# Reading a minibinder interface on XisI

The surface covered on the XisI protein from Bacteroidota had a hydrophobic patch formed by a loop and neighbouring strands, a polar centre built around an arginine, and a helical edge bearing acidic side chains. An 82-residue minibinder lay across it, making contact mainly through its second helix. All structures and binding effects described here were computed, not measured.

Target sequence: MEKVKKYQKIILQVLEEYASIKSPFMPEVENLIIADTKNHHYQLVRMGWYKDRHVHYTVFHFDILDNKVWIQENRTDVKIDEELIEAGIAAKDICSGMEHPAMRRLVEGARA

Starting binder: MKVDFRFEGGIITFVVRVFDENGREVAYADARIPTSLSEEEIGAIVKAVFNKTLDAFTNEDLMQFQNAYERIIAHVRRKKRQ

Predicted structure:
């Protein structure tokens, strides 16, 4: 699908921007992009070591589903939806996977 | 740990507050970072903030500090691209 390829490219560009940033204070920690390009699951994973402390967690997780970009995880204070929009994803095509779909319909419904 | 940002007029204001298990503030640092600086210069400033707050860090604080650094660098790179 043309839109899915566009959104995949944008997601990977945003993730690569963060993956390219090296830490000046934790040199044994890196960001890795983990991508399932067949089923459209995209993660930035921070992993490594700081002294004897193990670091391993998902920083961002995006899915493409039904021609929309789902923000499934964001462990930062970054407004990643705004960055995706600035990079070219239509605002109407961004969905939050961190909120149950039934609750989203209630908020967006015909209530006053 | 709490991190506060202000992105205005080519200056990033960056404030870090670190708290112990009882919610008491045990470390504080701040910096004003001109977005015109090189990444090497920005890294040095952020490392100085890191070193001022280091003794109080939990694992979650380390993660939050790295997130903050990446946010600063991403902002600067985008500003310089235009």
């Amino acid at each position: 699908m043309e839109k899915v390829k566009k959104y995949q490219k944008i997601i990977l560009q945003v993730l690569e921007e963060y993956a390219s940033i090296k830490s000046p204070f934790m040199p044994e920690v890196e960001n890795l992009i983990i991508a399932d390009t067949k089923n459209h699951h995209y993660q930035l994973v921070r992993m490594g070591w700081y002294k004897d402390r193990h670091v391993h967690y998902t920083v961002f997780h995006f899915d493409i589903l039904d021609n929309k970009v789902w923000i499934q995880e964001n462990r930062t204070d970054v407004k990643i939806d705004e960055e995706l929009i600035e990079a070219g994803i239509a605002a109407k095509d961004i969905c939050s996977g961190m909120e149950h779909p039934a609750m989203r319909r209630l908020v967006e419904g015909a209530r006053a | 740990m709490k991190v506060d940002f202000r992105f205005e007029g080519g200056i990033i204001t960056f404030v870090v507050r670190v708290f112990d298990e009882n919610g008491r503030e045990v470390a504080y640092a701040d910096a004003r970072i001109p977005t015109s600086l090189s990444e090497e210069e920005i890294g040095a400033i952020v490392k100085a903030v890191f070193n001022k707050t280091l003794d109080a860090f939990t694992n979650e604080d380390l993660m939050q500090f790295q997130n903050a650094y990446e946010r600063i660098i991403a902002h600067v790179r985008r500003k310089k691209r235009q």

Each trial changed the incumbent, meaning the best design so far, and was compared with it. Target residues are labelled as such; all others belong to the binder.

## 1. L54V

Against the target, the L54V variant was predicted to perform far better than the starting incumbent. Both side chains, on helix 1, rested against target Y50, while Q66 gained contact with target F25 and L62 left target R53. The shorter, branched valine may have fitted the hydrophobic patch more comfortably. L54V was carried forward.

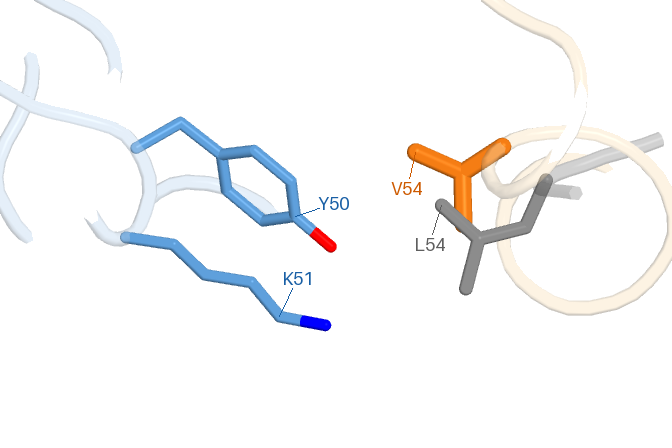
L54V beside target Y50 and K51, with the old side chain gray, the new one orange and target residues blue. Here and below, any dashes link polar atoms that lie close in one sampled model; the text follows the consensus of the predictions, so the two can differ.

## 2. F5Y/M63F/F65I/E70G

The binder with F5Y/M63F/F65I/E70G was expected to bind far less avidly than the incumbent. Y5, on strand 1, added a hydrogen bond to target D77, and positions 63 and 65 kept their partners. Glycine removed E70's salt bridge to target R46 and hydrogen bond to target N31. It may also have loosened helix 2, although no change was isolated.

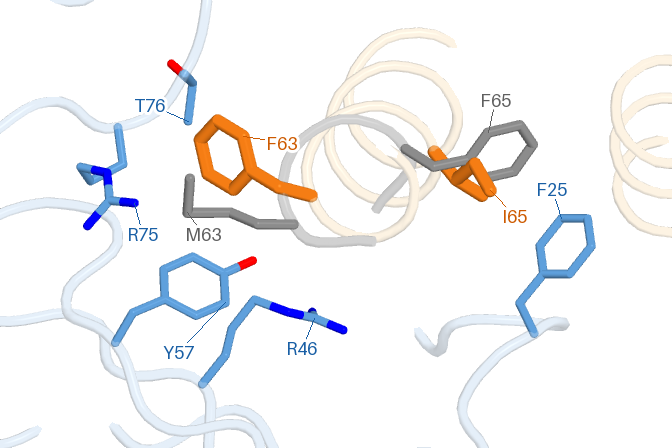
M63F and F65I with target F25, Y57 and R75.

## 3. Q66F/N67M/Y69F/R77Q

With Q66F/N67M/Y69F/R77Q in place, modelled binding was much worse. F69 preserved the packing on the target loop, but the other helix 2 changes erased hydrogen bonds: Q66's to target S23, N67's to target R46 and R75, and R77's to target E17 and S20. Packing apparently could not replace this polar network.

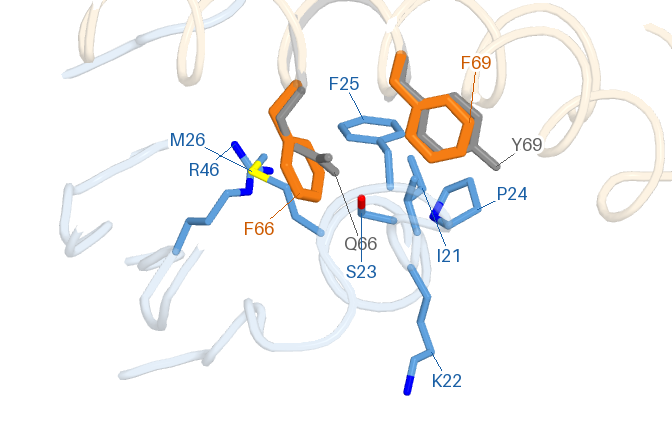
Q66F and Y69F with target I21, S23, F25 and R46.

## 4. I73L

The computed outcome for I73L, compared with the incumbent, was a loss. Either isomer reached target I21 from helix 2. R78 lost its packing against target E83, but contacts appeared elsewhere, leaving no clear explanation.

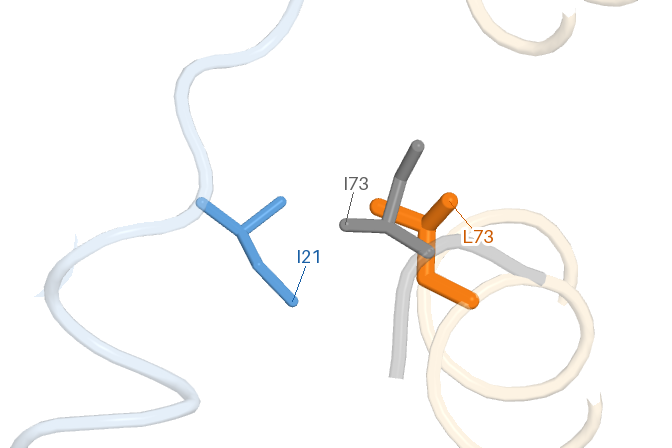
I73L beside target I21.

## 5. F50M/L62Y/F65L/R71Y

Relative to the incumbent, F50M/L62Y/F65L/R71Y greatly weakened the predicted association. L65 still met target F25 and Y62 hydrogen-bonded to target Y50, but positions 50 and 54 both lost that tyrosine. R71's salt bridge to target D77 and F57's backbone bond to target R53 also disappeared, so the damage may have had several sources.

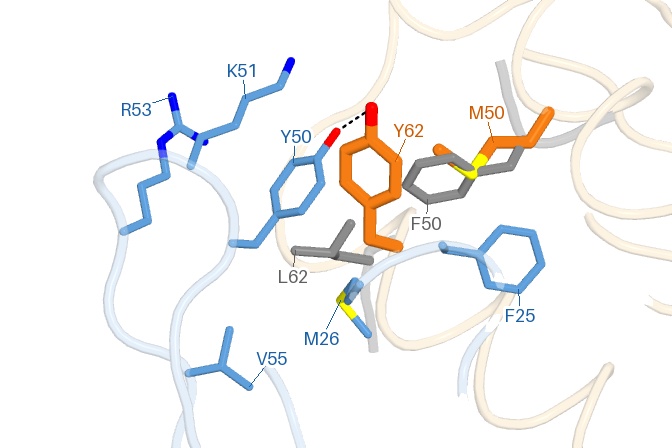
L62Y and F50M with target F25, M26 and Y50.

## 6. F57M

The F57M variant was modelled to engage the target about as strongly as the incumbent did. This loop residue hydrogen-bonded to target R53 through its backbone, which methionine could do equally well. The change was not kept.

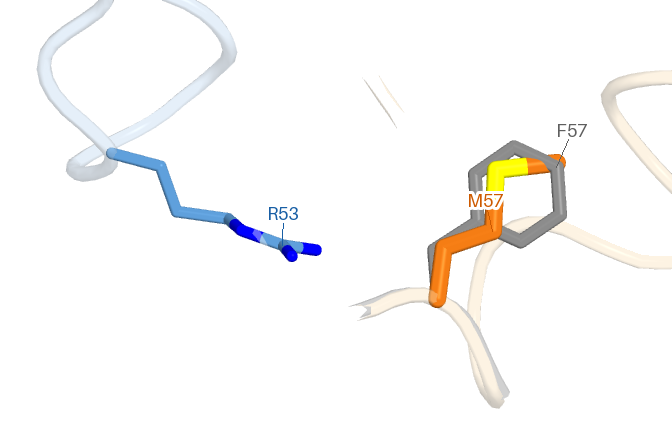
F57M beside target R53.

## 7. Y69I/R77Y

The Y69I/R77Y variant was predicted to perform far worse than the incumbent. On helix 2, Y69 had covered target I21, P24 and F25, while R77 had hydrogen-bonded to target S20 and the backbone of target E17. The variant could not be placed reliably, leaving its contacts unknown.

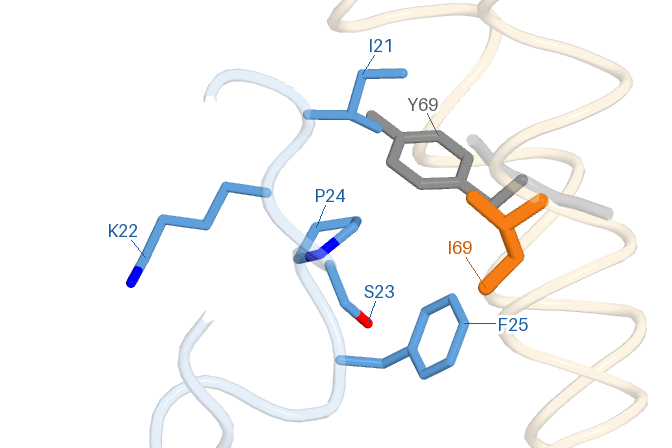
Y69I with target I21, P24 and F25.

## 8. E40A

The binder with E40A was expected to bind about as avidly as the incumbent. Neither residue at this helix 1 position made lasting contact with the target, which probably explained the indifference to its charge. The incumbent stayed.

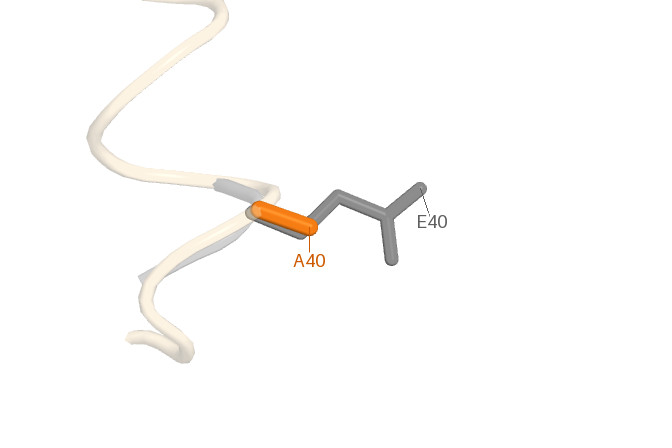
E40A, with no target residue near enough to draw.

## 9. F50V

With F50V in place, computed binding was much worse. From helix 1, phenylalanine had spanned target F25 and Y50; valine reached only the former. V54 also lost target Y50, and N67 its hydrogen bond to target R46. Valine seemed too short to bridge the two rings.

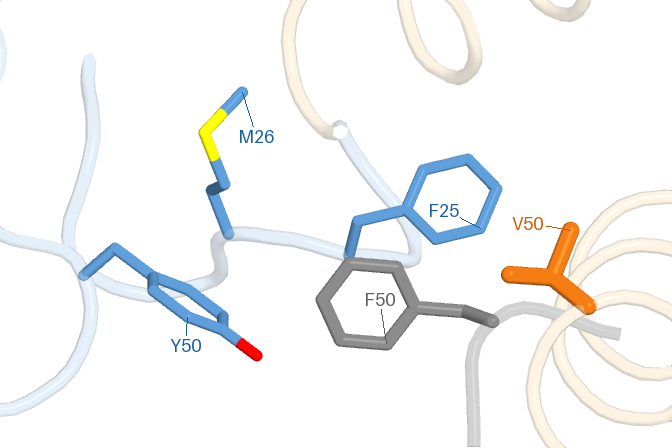
F50V with target F25, M26 and Y50.

## 10. F50R

The predicted outcome for F50R was a large loss against the incumbent. Arginine touched target F25, but positions 50 and 54 again parted from target Y50. Length alone seemed insufficient: a flexible, charged chain is a poor substitute for a ring in a hydrophobic patch.

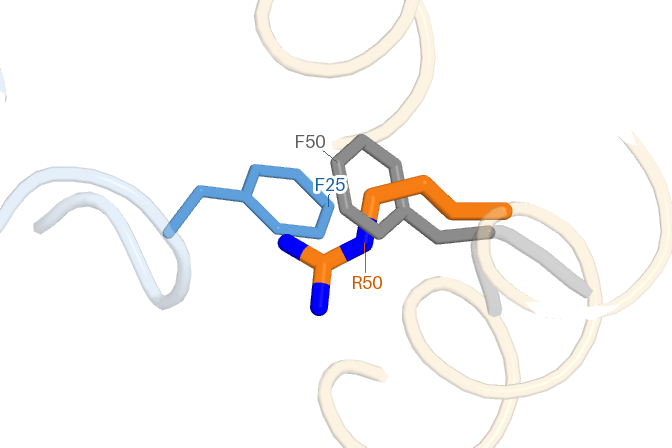
F50R beside target F25, with the old binder laid onto the new pose.

## 11. F57D

Relative to the incumbent, F57D sharply weakened the modelled association. Aspartate kept the backbone bond to target R53 and added a salt bridge to target K51, yet F50 and V54 both lost target Y50. Since methionine had been tolerated, this loop position probably needed a nonpolar side chain to support the neighbouring packing.

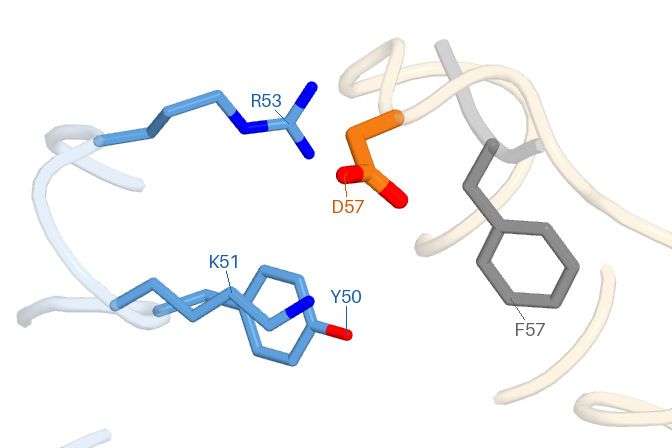
F57D with target Y50, K51 and R53.

## 12. G43W/N67Y

The G43W/N67Y variant was computed to engage the target far less strongly than the incumbent did. W43, on helix 1, settled against target P24, and Y67 against target Y57 and R75. However, N67's hydrogen bonds to target R46 and the backbone of target R75 vanished. A bulky ring may have suited the polar centre poorly, though tryptophan could also have contributed.

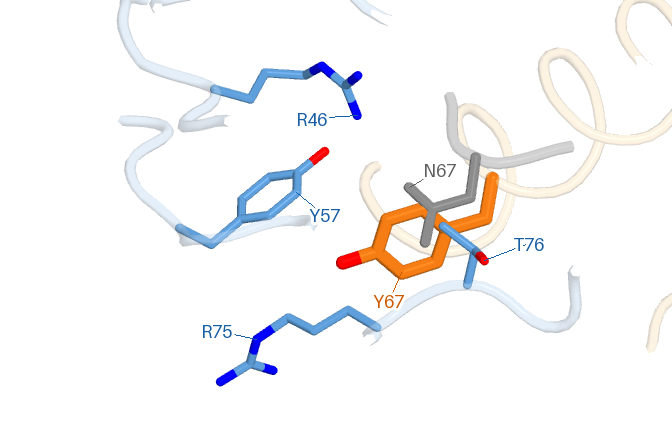
N67Y with target R46, Y57, R75 and T76.

## 13. F50L

Against the target, F50L was predicted to perform far worse than the incumbent. Leucine retained target F25, but neither it nor V54 contacted target Y50. Together with the valine and arginine results, this suggested that the patch required phenylalanine's broad, flat shape as well as its hydrophobicity.

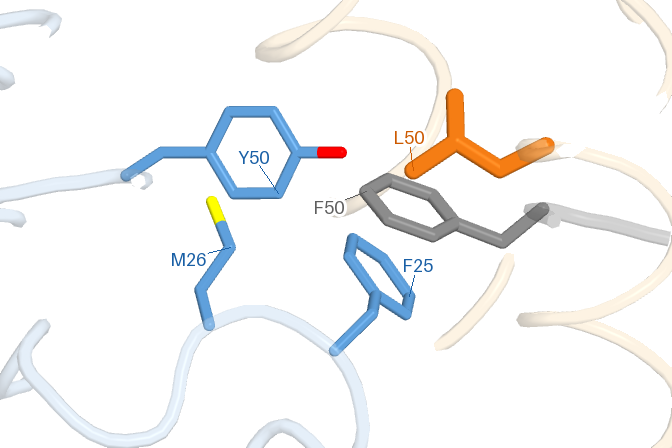
F50L with target F25, M26 and Y50.

## 14. F50Y/V54L/N67Q/R77Y

The binder with F50Y/V54L/N67Q/R77Y was expected to bind much less avidly than the incumbent. These changes reversed trial 1, put a hydroxyl on the bridging ring and replaced two hydrogen-bonding residues of helix 2. No dependable bound arrangement emerged, so contacts could not identify the cause.

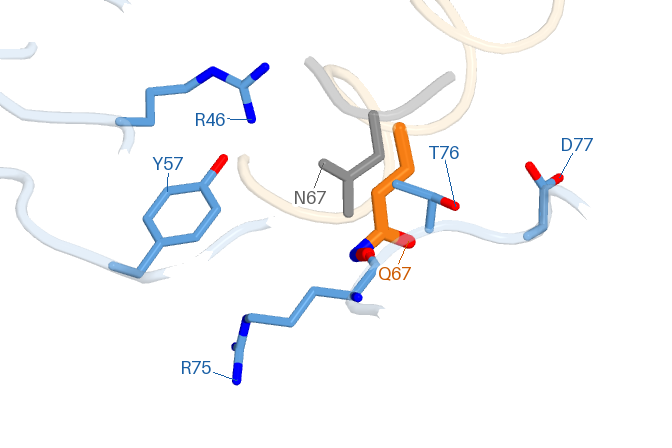
N67Q with target R46, R75 and T76.

## 15. E70I/A74L

With E70I/A74L in place, modelled binding was better than the incumbent's. Position 70 gave up its polar bonds to target N31 and R46 and lay against target Y18 and I21. One helical turn along, L74 extended alanine's contact with target Y18 to target E17 and I21. Broader hydrophobic coverage plausibly outweighed the lost bonds. Both changes were carried forward.

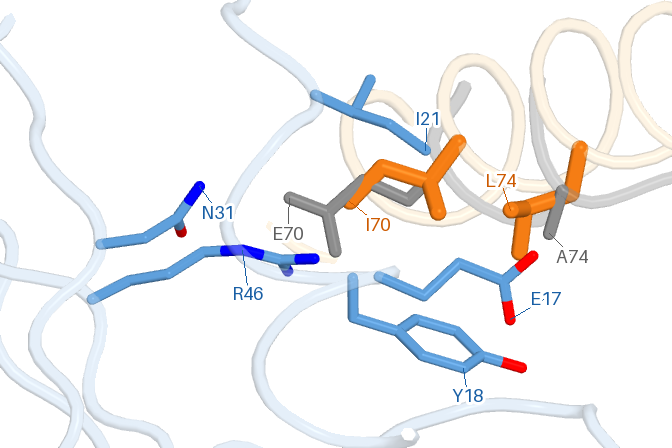
E70I and A74L with target E17, Y18, I21 and R46.

## 16. Y69Q/L74H

The computed outcome for Y69Q/L74H, against the new incumbent, was a large loss. More polar side chains replaced those covering the target loop and target Y18, and the binder's position became uncertain. As in trial 7, removing the ring at 69 accompanied the loss, but again alongside another change.

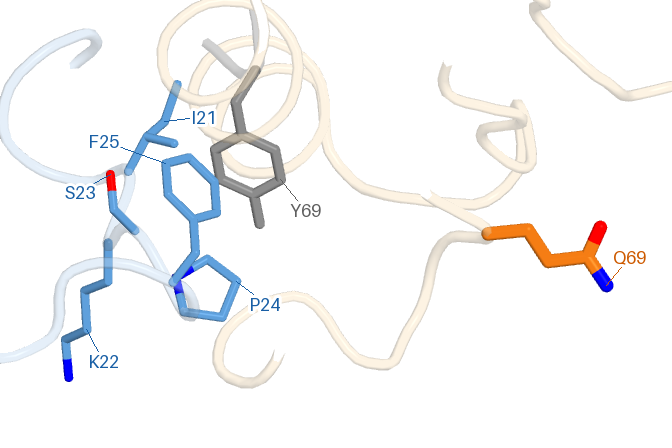
Y69Q with target I21, P24 and F25, the variant laid onto the earlier design's pose.

## 17. T58I/R71H/I73M/L74D

Relative to the incumbent, T58I/R71H/I73M/L74D weakened the predicted association. Loop position 58 still only grazed target R53, and M73 kept target I21. H71 lacked the salt bridge to target D77, while D74 hydrogen-bonded to target Y18 but sat near the like charge of target E83. A poorer electrostatic match to the acidic edge was a plausible cause.

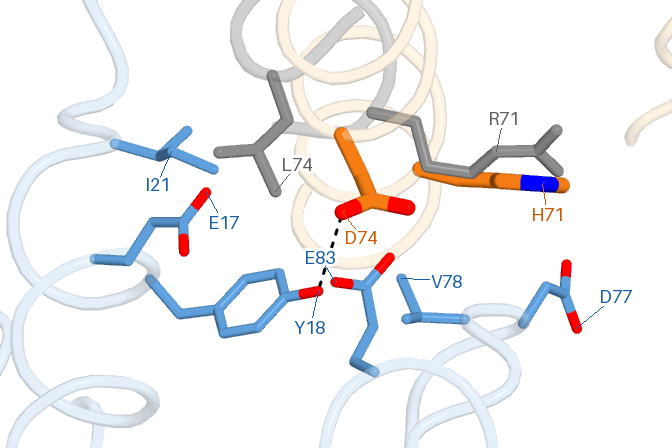
L74D and R71H with target Y18, D77, V78 and E83.

## 18. V15P/L37D/I70T/L74Q

The V15P/L37D/I70T/L74Q variant was modelled to engage the target about as strongly as the incumbent did. Positions 15, in strand 2, and 37, in a loop, had no persistent target partners. T70 kept isoleucine's contacts and hydrogen-bonded to target R46, while Q74 traded packing on target E17 and I21 for a hydrogen bond to target Y18. Gains and costs may have cancelled, and the incumbent stayed.

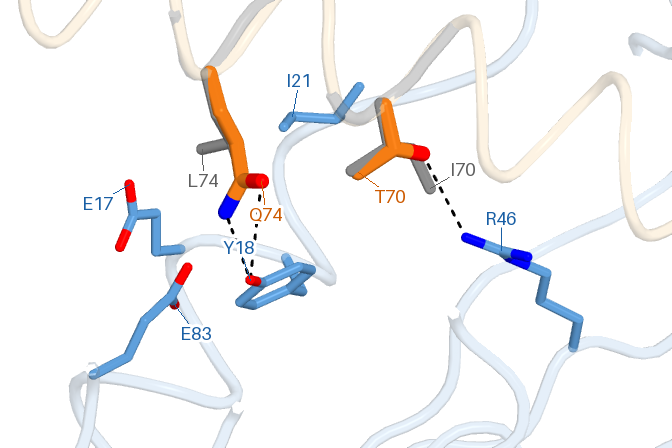
L74Q and I70T with target Y18, I21 and R46.

## 19. K47T/F57M/I70T/L74A

Against the target, the K47T/F57M/I70T/L74A variant was predicted to perform better than the incumbent. T47, on helix 1, kept contact with target F25, and M57 kept the backbone bond to target R53. T70 and A74 both released target I21 but retained target Y18, and T70 hydrogen-bonded to target R46. Elsewhere, F50 and L62 gained target M26 and E60 formed a salt bridge to target R75, while R78 lost its bridges to target E17 and E83.

Threonine's methyl and hydroxyl groups may have suited a site between a ring and an arginine. However, I70T had also appeared in the neutral trial 18, so credit belonged to the combination. All four changes were kept.

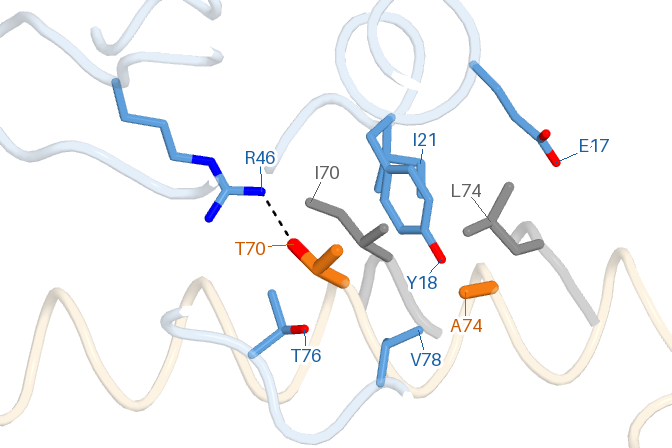
I70T and L74A with target Y18, I21 and R46.

## What this target wants

The best design came from trial 19. It differed from the start by K47T/L54V/F57M/E70T and ranked far above it in predicted binding.

Final binder: MKVDFRFEGGIITFVVRVFDENGREVAYADARIPTSLSEEEIGAIVTAVFNKTVDAMTNEDLMQFQNAYTRIIAHVRRKKRQ

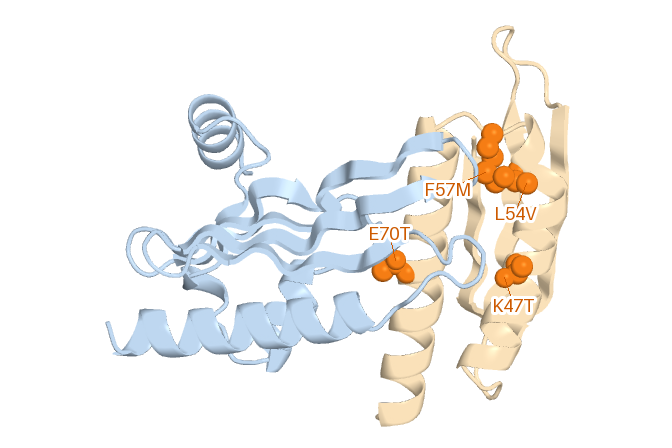
The final complex, with the target pale blue, the binder pale orange and side chains that differ from the start as orange spheres.

At the hydrophobic patch, the predictions favored phenylalanine at 50 to span target F25 and Y50, valine over leucine at 54, and nonpolar phenylalanine or methionine at 57. They preferred isoleucine to leucine at 73, against target I21.

Combined changes gave less direct support for an aromatic ring at 69 over the target loop, hydrogen-bonding Q66 and N67 at the polar centre, and R71 and R77 along the acidic edge. Beside target Y18, positions 70 and 74 fared well as isoleucine with leucine or, in the best design, threonine with alanine.

The predictions argued against smaller or charged residues at 50 and aspartate at 57 and, more tentatively, against bulky nonpolar residues at 66 and 67, glycine at 70, and aspartate or histidine at 74. Every variant in which V54 lost contact with target Y50 fared far worse, whatever it gained elsewhere.